The target was RNase P component 2, from Archaea.

Target sequence: MASKIKKLRLRPSARDRRRYFLVRARNEDVEKAILNYVGILGFARSAYMKVNLDAGDFKLEIGNGYIIGSCLVGSLDEVRAGLALVGIRVERVSGTLRGLKEKK

Starting minibinder sequence: SEEEELEKEEKELEELIKEVKEEAEKYLDDKYKKIIEEALELIEKERKGGESSIYIKRLLIAILTYLKLTKKDPEYKKEFEEFKEEIERRRNQ

Predicted starting complex, target first:
């Protein structure tokens, strides 16, 4: 795994498309889980970010204790694996924020 | 304009580099600060080599996130040692 990280050279091969996902966890715990699993270079490759929404509709639809995380599509499997190792389940995944907020 | 966006992006990168240096100075001992400085030198080499500013920013944010988590939780020393090993491996290629 480490040798593949070196060979990627931080290139933008998977930077074009993001996936947004819903998790019930604090952002610090999500970041910790991802960093523990993929390391600093893997974290940079994932481009993980918590989505900061100021609109109230986000709070109304996803519930207390939830956050929206985002990462590049090519890293989603790694991110999910790292989160799963510490018991953080990804509950929804979408290519758009609108898709996450969609009611069932 | 494009010129204004380029200036803004360069300022953001400079600010991130400054933040990384400040966090490292604040919370790491000299051994780990040297590792972060070597990582920043590698990043600057990539930047001069034409690497996308988007990827440089992501790496700086990842380093900054790591430094802030280490400050809050000493258990991240293991992750810092793995980062150090990766940097040393890249330098030997």

All the structures and outcomes here were predicted by computation, and none was checked by experiment.

The first design carried K72G/E79F, and predicted binding was improved. In a binder loop, K72 had formed a salt bridge with target E28, which glycine gave up. On the binder's fourth helix, E79 had only grazed target L35, N36 and G39, whereas phenylalanine settled against N36. The added packing may have outweighed the lost charge pair, although the replacements came together and the binder also shifted. This design became the reference.

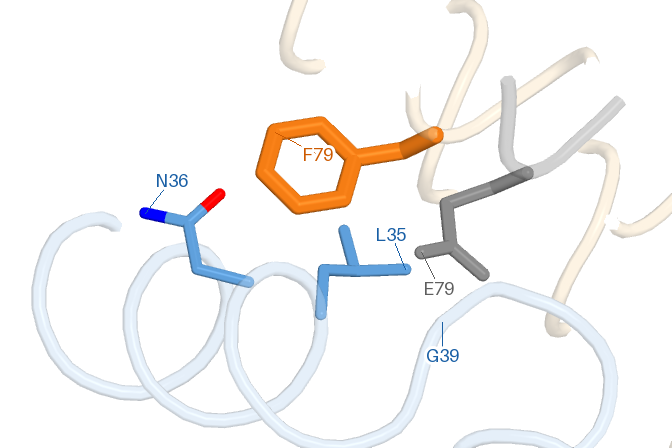
Binder replacement E79F beside target L35, N36 and G39, with the old side chain in gray, the new one in orange and target residues in blue. Throughout, dashed lines are the polar contacts of just the one model drawn; a bond that most other predictions lack is treated as absent in the text.

Next came E86D, which was expected to reduce affinity. Binder E86, on the fourth helix, had rested against target L41, and aspartate still did so in a shifted pose. Since the charge was the same, the extra methylene of glutamate may have offered a better reach to the leucine. The reference kept E86.

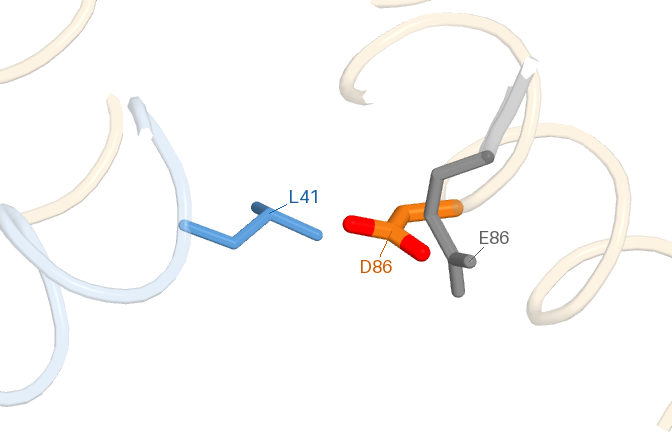
Binder replacement E86D next to target L41.

With E2G/L59K/E82F/E86D, predicted binding was greatly reduced, and the design was dropped. In the reference, binder E2 had no lasting target contact, L59 brushed target L41 and A44, E82 brushed target G39, and E86 lay against target L41. The new binder could not be placed reliably. E86D had already been unfavorable alone, and a lysine beside nonpolar residues may have added to the cost.

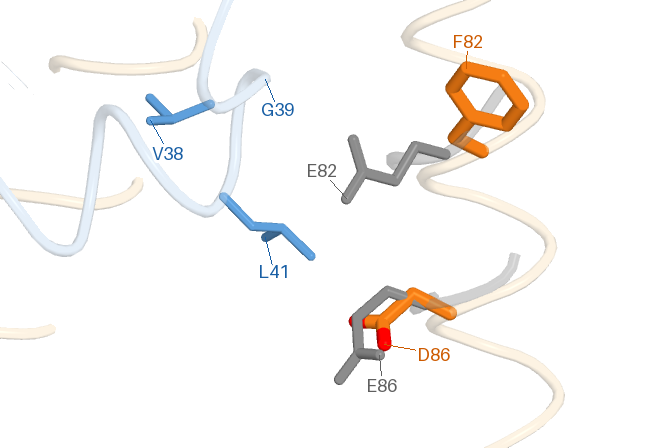
Binder replacements E82F/E86D, laid onto the earlier design's pose, near target V38, G39 and L41.

The single replacement L69S was predicted to be harmful. From the binder's third helix, leucine had packed against target E28, E31 and K32, which carry charged tips on hydrocarbon stems. Serine made a hydrogen bond to E31 instead, and the pose shifted, taking binder R58 away from the like charge of target R18. Apparently neither benefit paid for the lost packing, so L69 stayed.

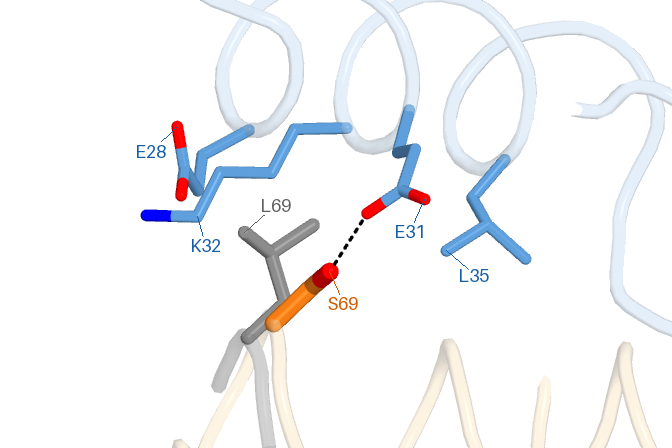
Binder replacement L69S among target E28, E31, K32 and L35.

Also on the third helix, I54L/T65N was expected to reduce affinity sharply. Binder I54 had only skimmed target D16, while T65 had fitted against target E31 and F43. No dependable complex emerged for this design, and it was set aside. Asparagine lacks threonine's methyl group and is more polar, which might suit an aromatic neighbor poorly, but the pair could not settle which replacement was responsible.

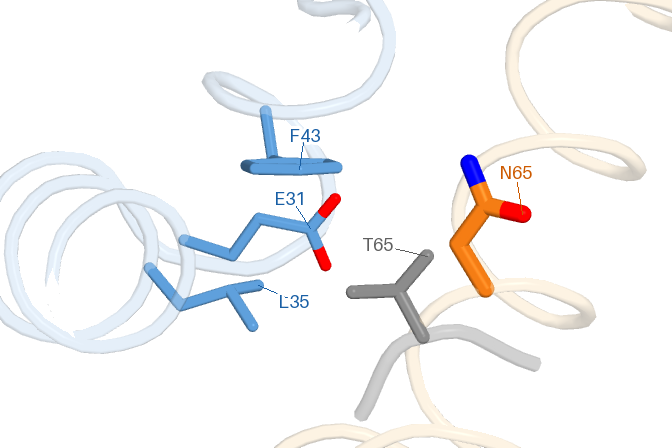
Binder replacement T65N with target E31, L35 and F43.

T65L was then tried alone, and predicted binding was much reduced. The model found no convincing arrangement to replace the one in which threonine met target E31 and F43. A more hydrophobic side chain was therefore not enough, and the site may have had room only for something compact. Threonine was retained.

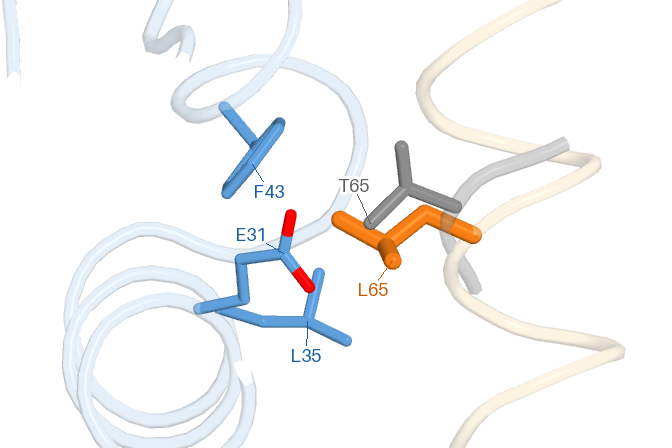
Binder replacement T65L with target E31, L35 and F43.

The combination S52I/R58Y/A62V/F83W was predicted to be very harmful. Binder S52, in a loop, had no regular partner, but the others were well engaged. R58 had formed a salt bridge with target D16 and packed against target A44, A47 and L72. A62 had nestled among target I40, F43 and A44, and F83 had covered target I40 and L41. The new pose was too uncertain to read. Losing the charge pair and crowding the nonpolar patch were both plausible causes, and none of these replacements was kept.

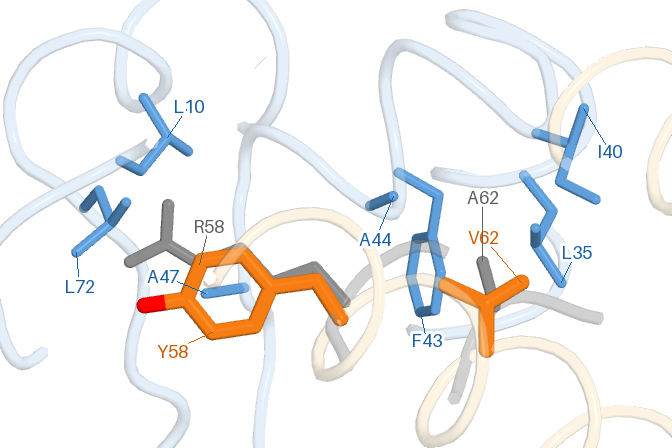
Binder replacements R58Y/A62V, with target residues including I40, F43, A44, A47 and L72.

The combination E23L/K45A/F79W/E82S was expected to enhance affinity. Where binder F79 had leaned on target N36, tryptophan spread across target K32, L35 and N36 and formed a hydrogen bond to N36. Its indole offers both a broad face and an NH donor, a good match for a partly polar surface. Binder positions 23 and 45 made no persistent target contact before or after, and S82 gave up a faint touch on target G39. Tryptophan was thus the likeliest contributor, though it was never isolated and the pose moved. All four replacements entered the reference.

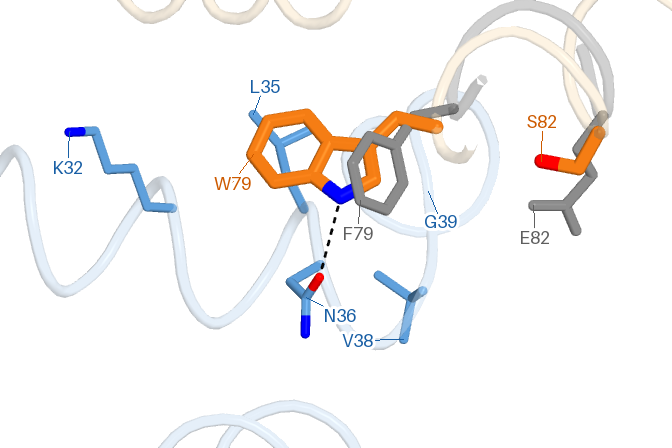
Binder replacements F79W/E82S alongside target K32, L35, N36, V38 and G39.

With Y66A, on the third helix, predicted binding was improved. Tyrosine had packed against target I40. After the binder resettled, alanine met both L35 and I40 of the target, and binder W79 reached I40 as well. So a smaller residue brought additional packing, perhaps because the bulky ring had been holding the helices apart. This design became the new reference.

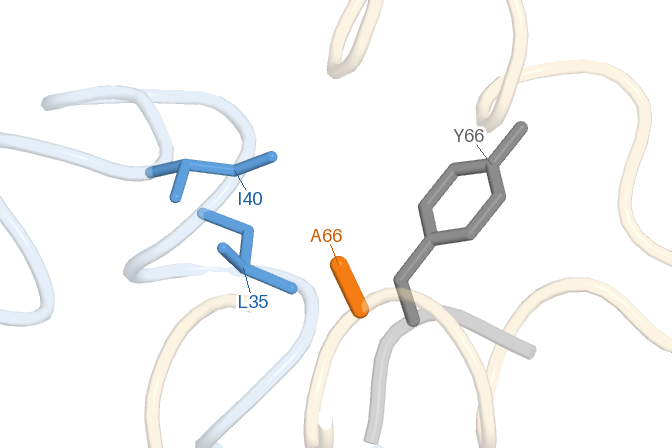
Binder replacement Y66A facing target L35 and I40.

One position along, T65F was predicted to be strongly harmful. Phenylalanine still contacted target E31 and F43, as threonine had, but the binder moved: its L59 picked up target L41, while its A62 lost target I40. The large ring may have levered the third helix out of its close fit, in keeping with the result for leucine. The reference stood.

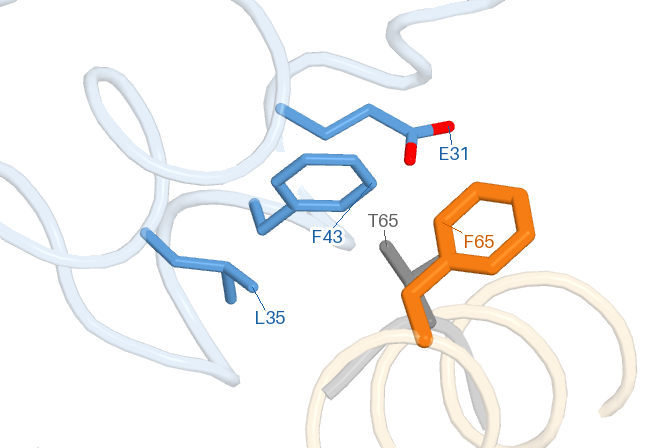
Binder replacement T65F with target E31, L35 and F43.

For K48E/R58I, predicted binding was reduced. Binder position 48, on the second helix, did not engage the target in either form. R58 had paired with target D16 and lain along target A44 and A47, whereas isoleucine kept only A44. In the altered pose, binder L59 also lost target A44, and binder A62 lost target I40. Arginine's long stem and positive tip probably helped to seat this helix, and the design was not carried forward.

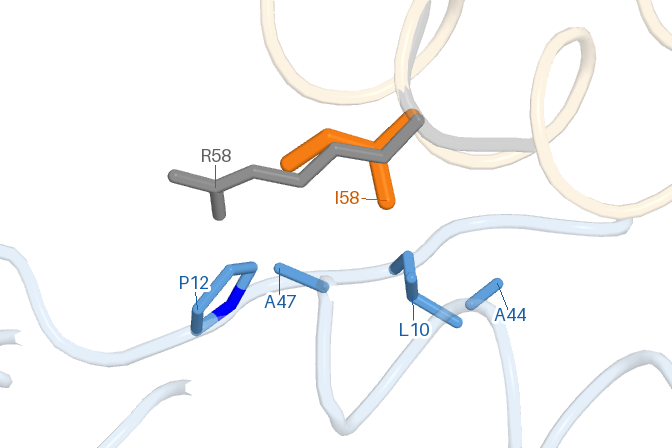
Binder replacement R58I near target L10, P12, A44 and A47, with the old binder laid onto the new pose.

On the binder's first helix, E9R was predicted to be harmless, though no help either. Neither side chain held a contact with the target, which may explain why reversing the charge mattered so little. The pose did shift, and binder W79 lost its packing against target I40 at no evident cost. The reference remained as it was.

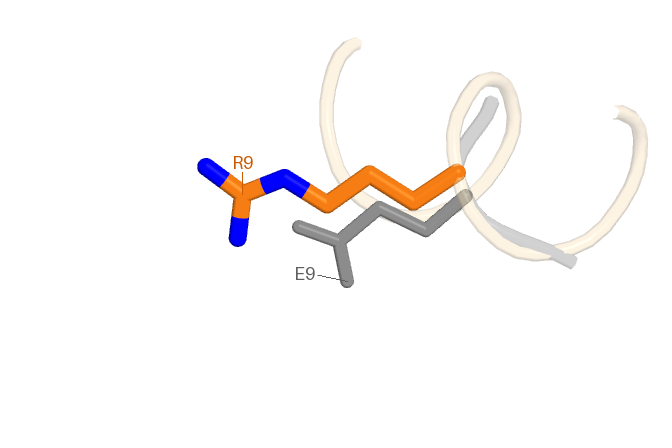
Binder replacement E9R, with the old binder laid onto the new pose and no target residue close enough to draw.

The pair E2W/E75H left predicted binding essentially unchanged. Binder position 2 stayed out of the interface. On the fourth helix, histidine packed against target N36, which E75 had hardly reached, and binder Y55 met target L10 as the pose adjusted. These extra contacts brought no gain, for reasons the structure did not reveal, and the pair was not adopted.

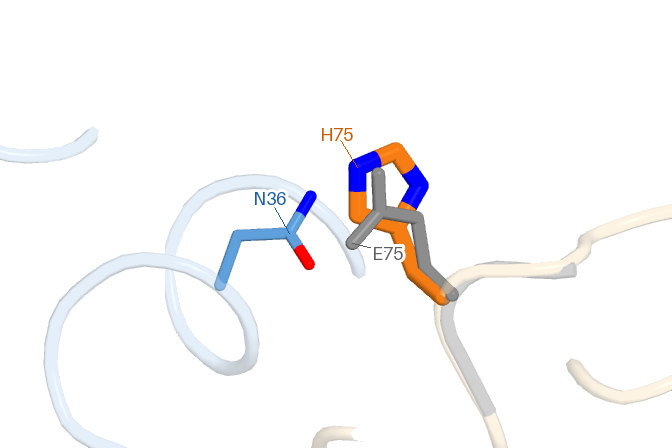
Binder replacement E75H beside target N36, with the old binder laid onto the new pose.

E9Q/L59A was expected to reduce affinity. Binder position 9 again had no stable partner, but shortening L59, on the third helix, turned its packing against target A44 into a glancing touch. With the accompanying shift, binder R58 traded target A44 for target L72. Because position 9 had tolerated arginine, the loss of leucine's nonpolar surface was the more likely cause. Neither replacement was kept.

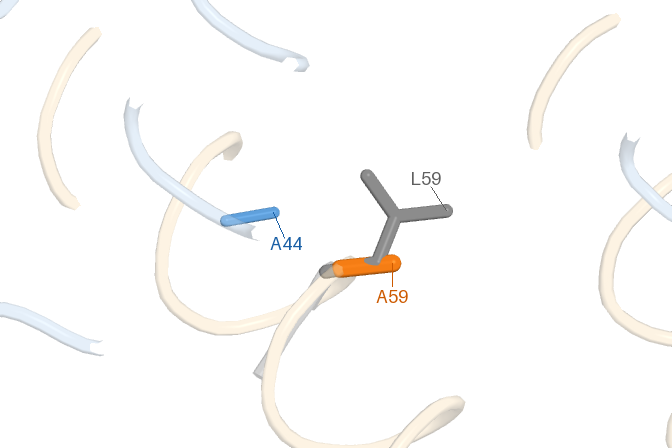
Binder replacement L59A beside target A44, with the old binder laid onto the new pose.

Then came A62M, and predicted binding was severely reduced. Alanine's methyl group had been tucked against target I40, F43 and A44, and with methionine there the binder had no trustworthy placement. Those surroundings were hydrophobic, but the helices probably approached too closely to admit a long side chain. Alanine stayed.

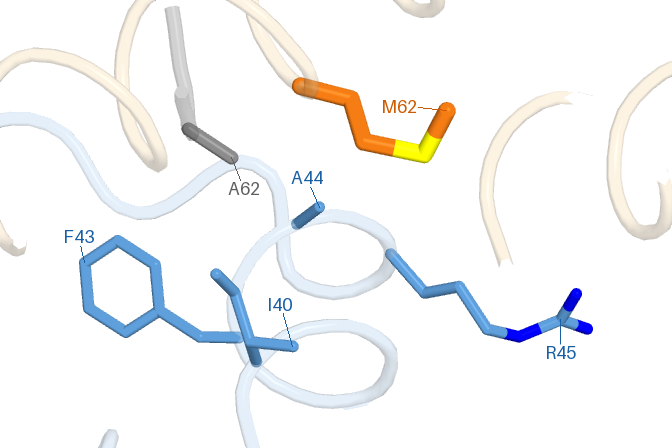
Binder replacement A62M among target I40, F43, A44 and R45.

The design with T65Y/L69Y/W79Y/F80W was predicted to be highly harmful. All four binder positions had been in use: T65 against target E31 and F43, L69 against target E28, E31 and K32, W79 across target K32, L35, N36 and I40, and F80 against target I40. The model could not settle on a complex, so the new contacts were unknown. An aromatic ring at position 65 had already been costly alone, but the other replacements could not be judged separately. The reference was retained.

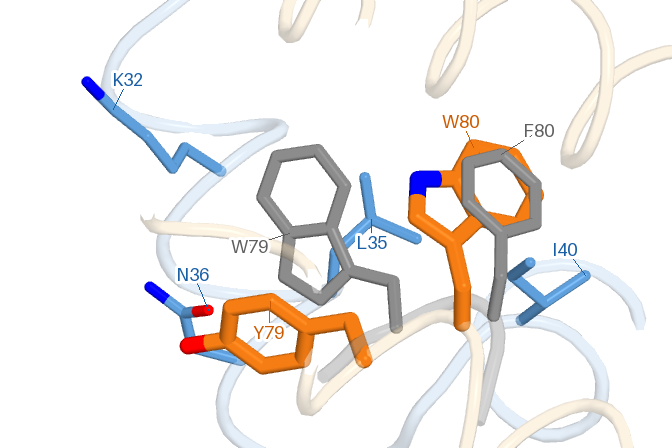
Binder replacements W79Y/F80W, laid onto the earlier design's pose, near target K32, L35, N36 and I40.

With E5I/L6F, predicted binding was about the same. Both positions lay on the binder's first helix, and although the pose changed, neither engaged the target before or after. The new hydrophobic side chains presumably had nothing on the target to cover, and they were left out.

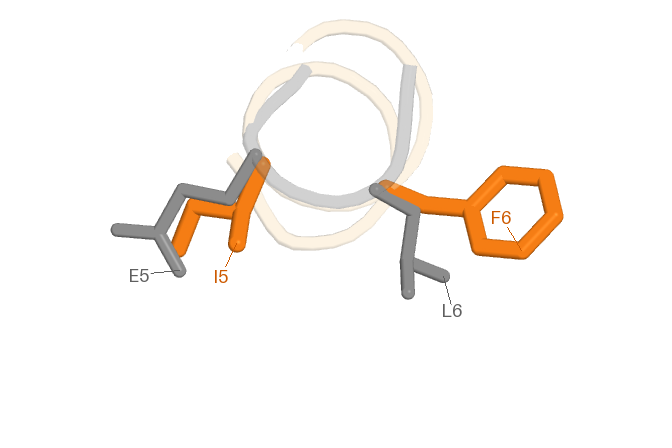
Binder replacements E5I/L6F, with the old binder laid onto the new pose and no target residue near enough to show.

I54R/E75D was expected to have little effect on affinity. In a shifted pose, arginine packed against target D16 and formed a salt bridge with it, where binder I54 had made no sustained contact. Binder D75 turned a marginal touch on target N36 into a hydrogen bond. Such polar contacts may only have repaid the cost of shedding water, and the reference did not change.

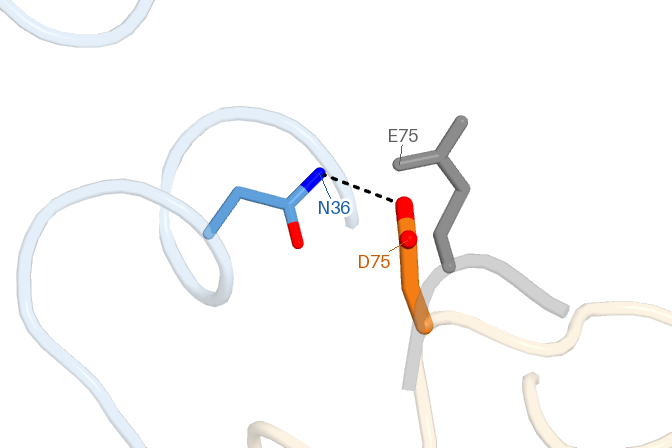
Binder replacement E75D beside target N36.

The best design overall was therefore the one produced by Y66A, carrying E23L/K45A/Y66A/K72G/E79W/E82S relative to the start. Its predicted binding was greatly improved over the starting design, and its interface was modelled with confidence.

Final sequence: SEEEELEKEEKELEELIKEVKELAEKYLDDKYKKIIEEALELIEAERKGGESSIYIKRLLIAILTALKLTKGDPEYKKWFESFKEEIERRRNQ

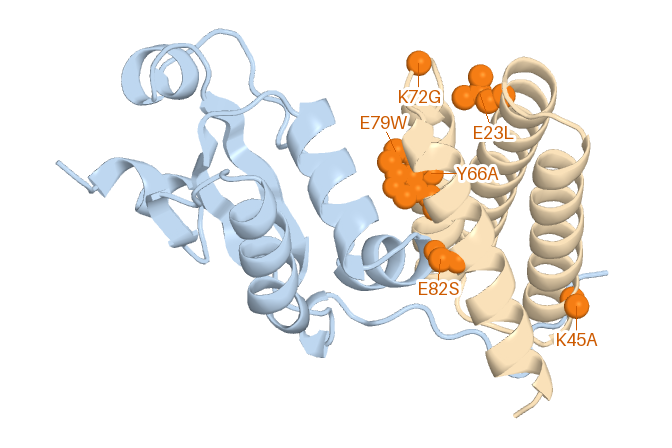
The whole final complex, with the target in pale blue, the binder in pale orange and the side chains that differ from the start as orange spheres.

So what did this target want? The predictions favored a binder whose third and fourth helices fitted closely over target L35, I40, L41, F43 and A44. On the third helix, that meant compact residues in the middle, A62, T65 and A66, flanked by the nonpolar bulk of L59 and L69, with the long, positive R58 reaching target D16. On the fourth, it meant aromatic residues: W79 for packing and a hydrogen bond to target N36, and F80 and F83 over target I40. Glutamate was preferred to aspartate at binder position 86, and in the connecting loop binder D73 paired with target K32.

The predictions argued most strongly against enlarging binder positions 62 and 65. They also disfavored tyrosine at 66, and designs that trimmed either flanking leucine or removed R58. Replacements confined to the first helix, and extra contacts from binder positions 54 and 75, offered no predicted advantage.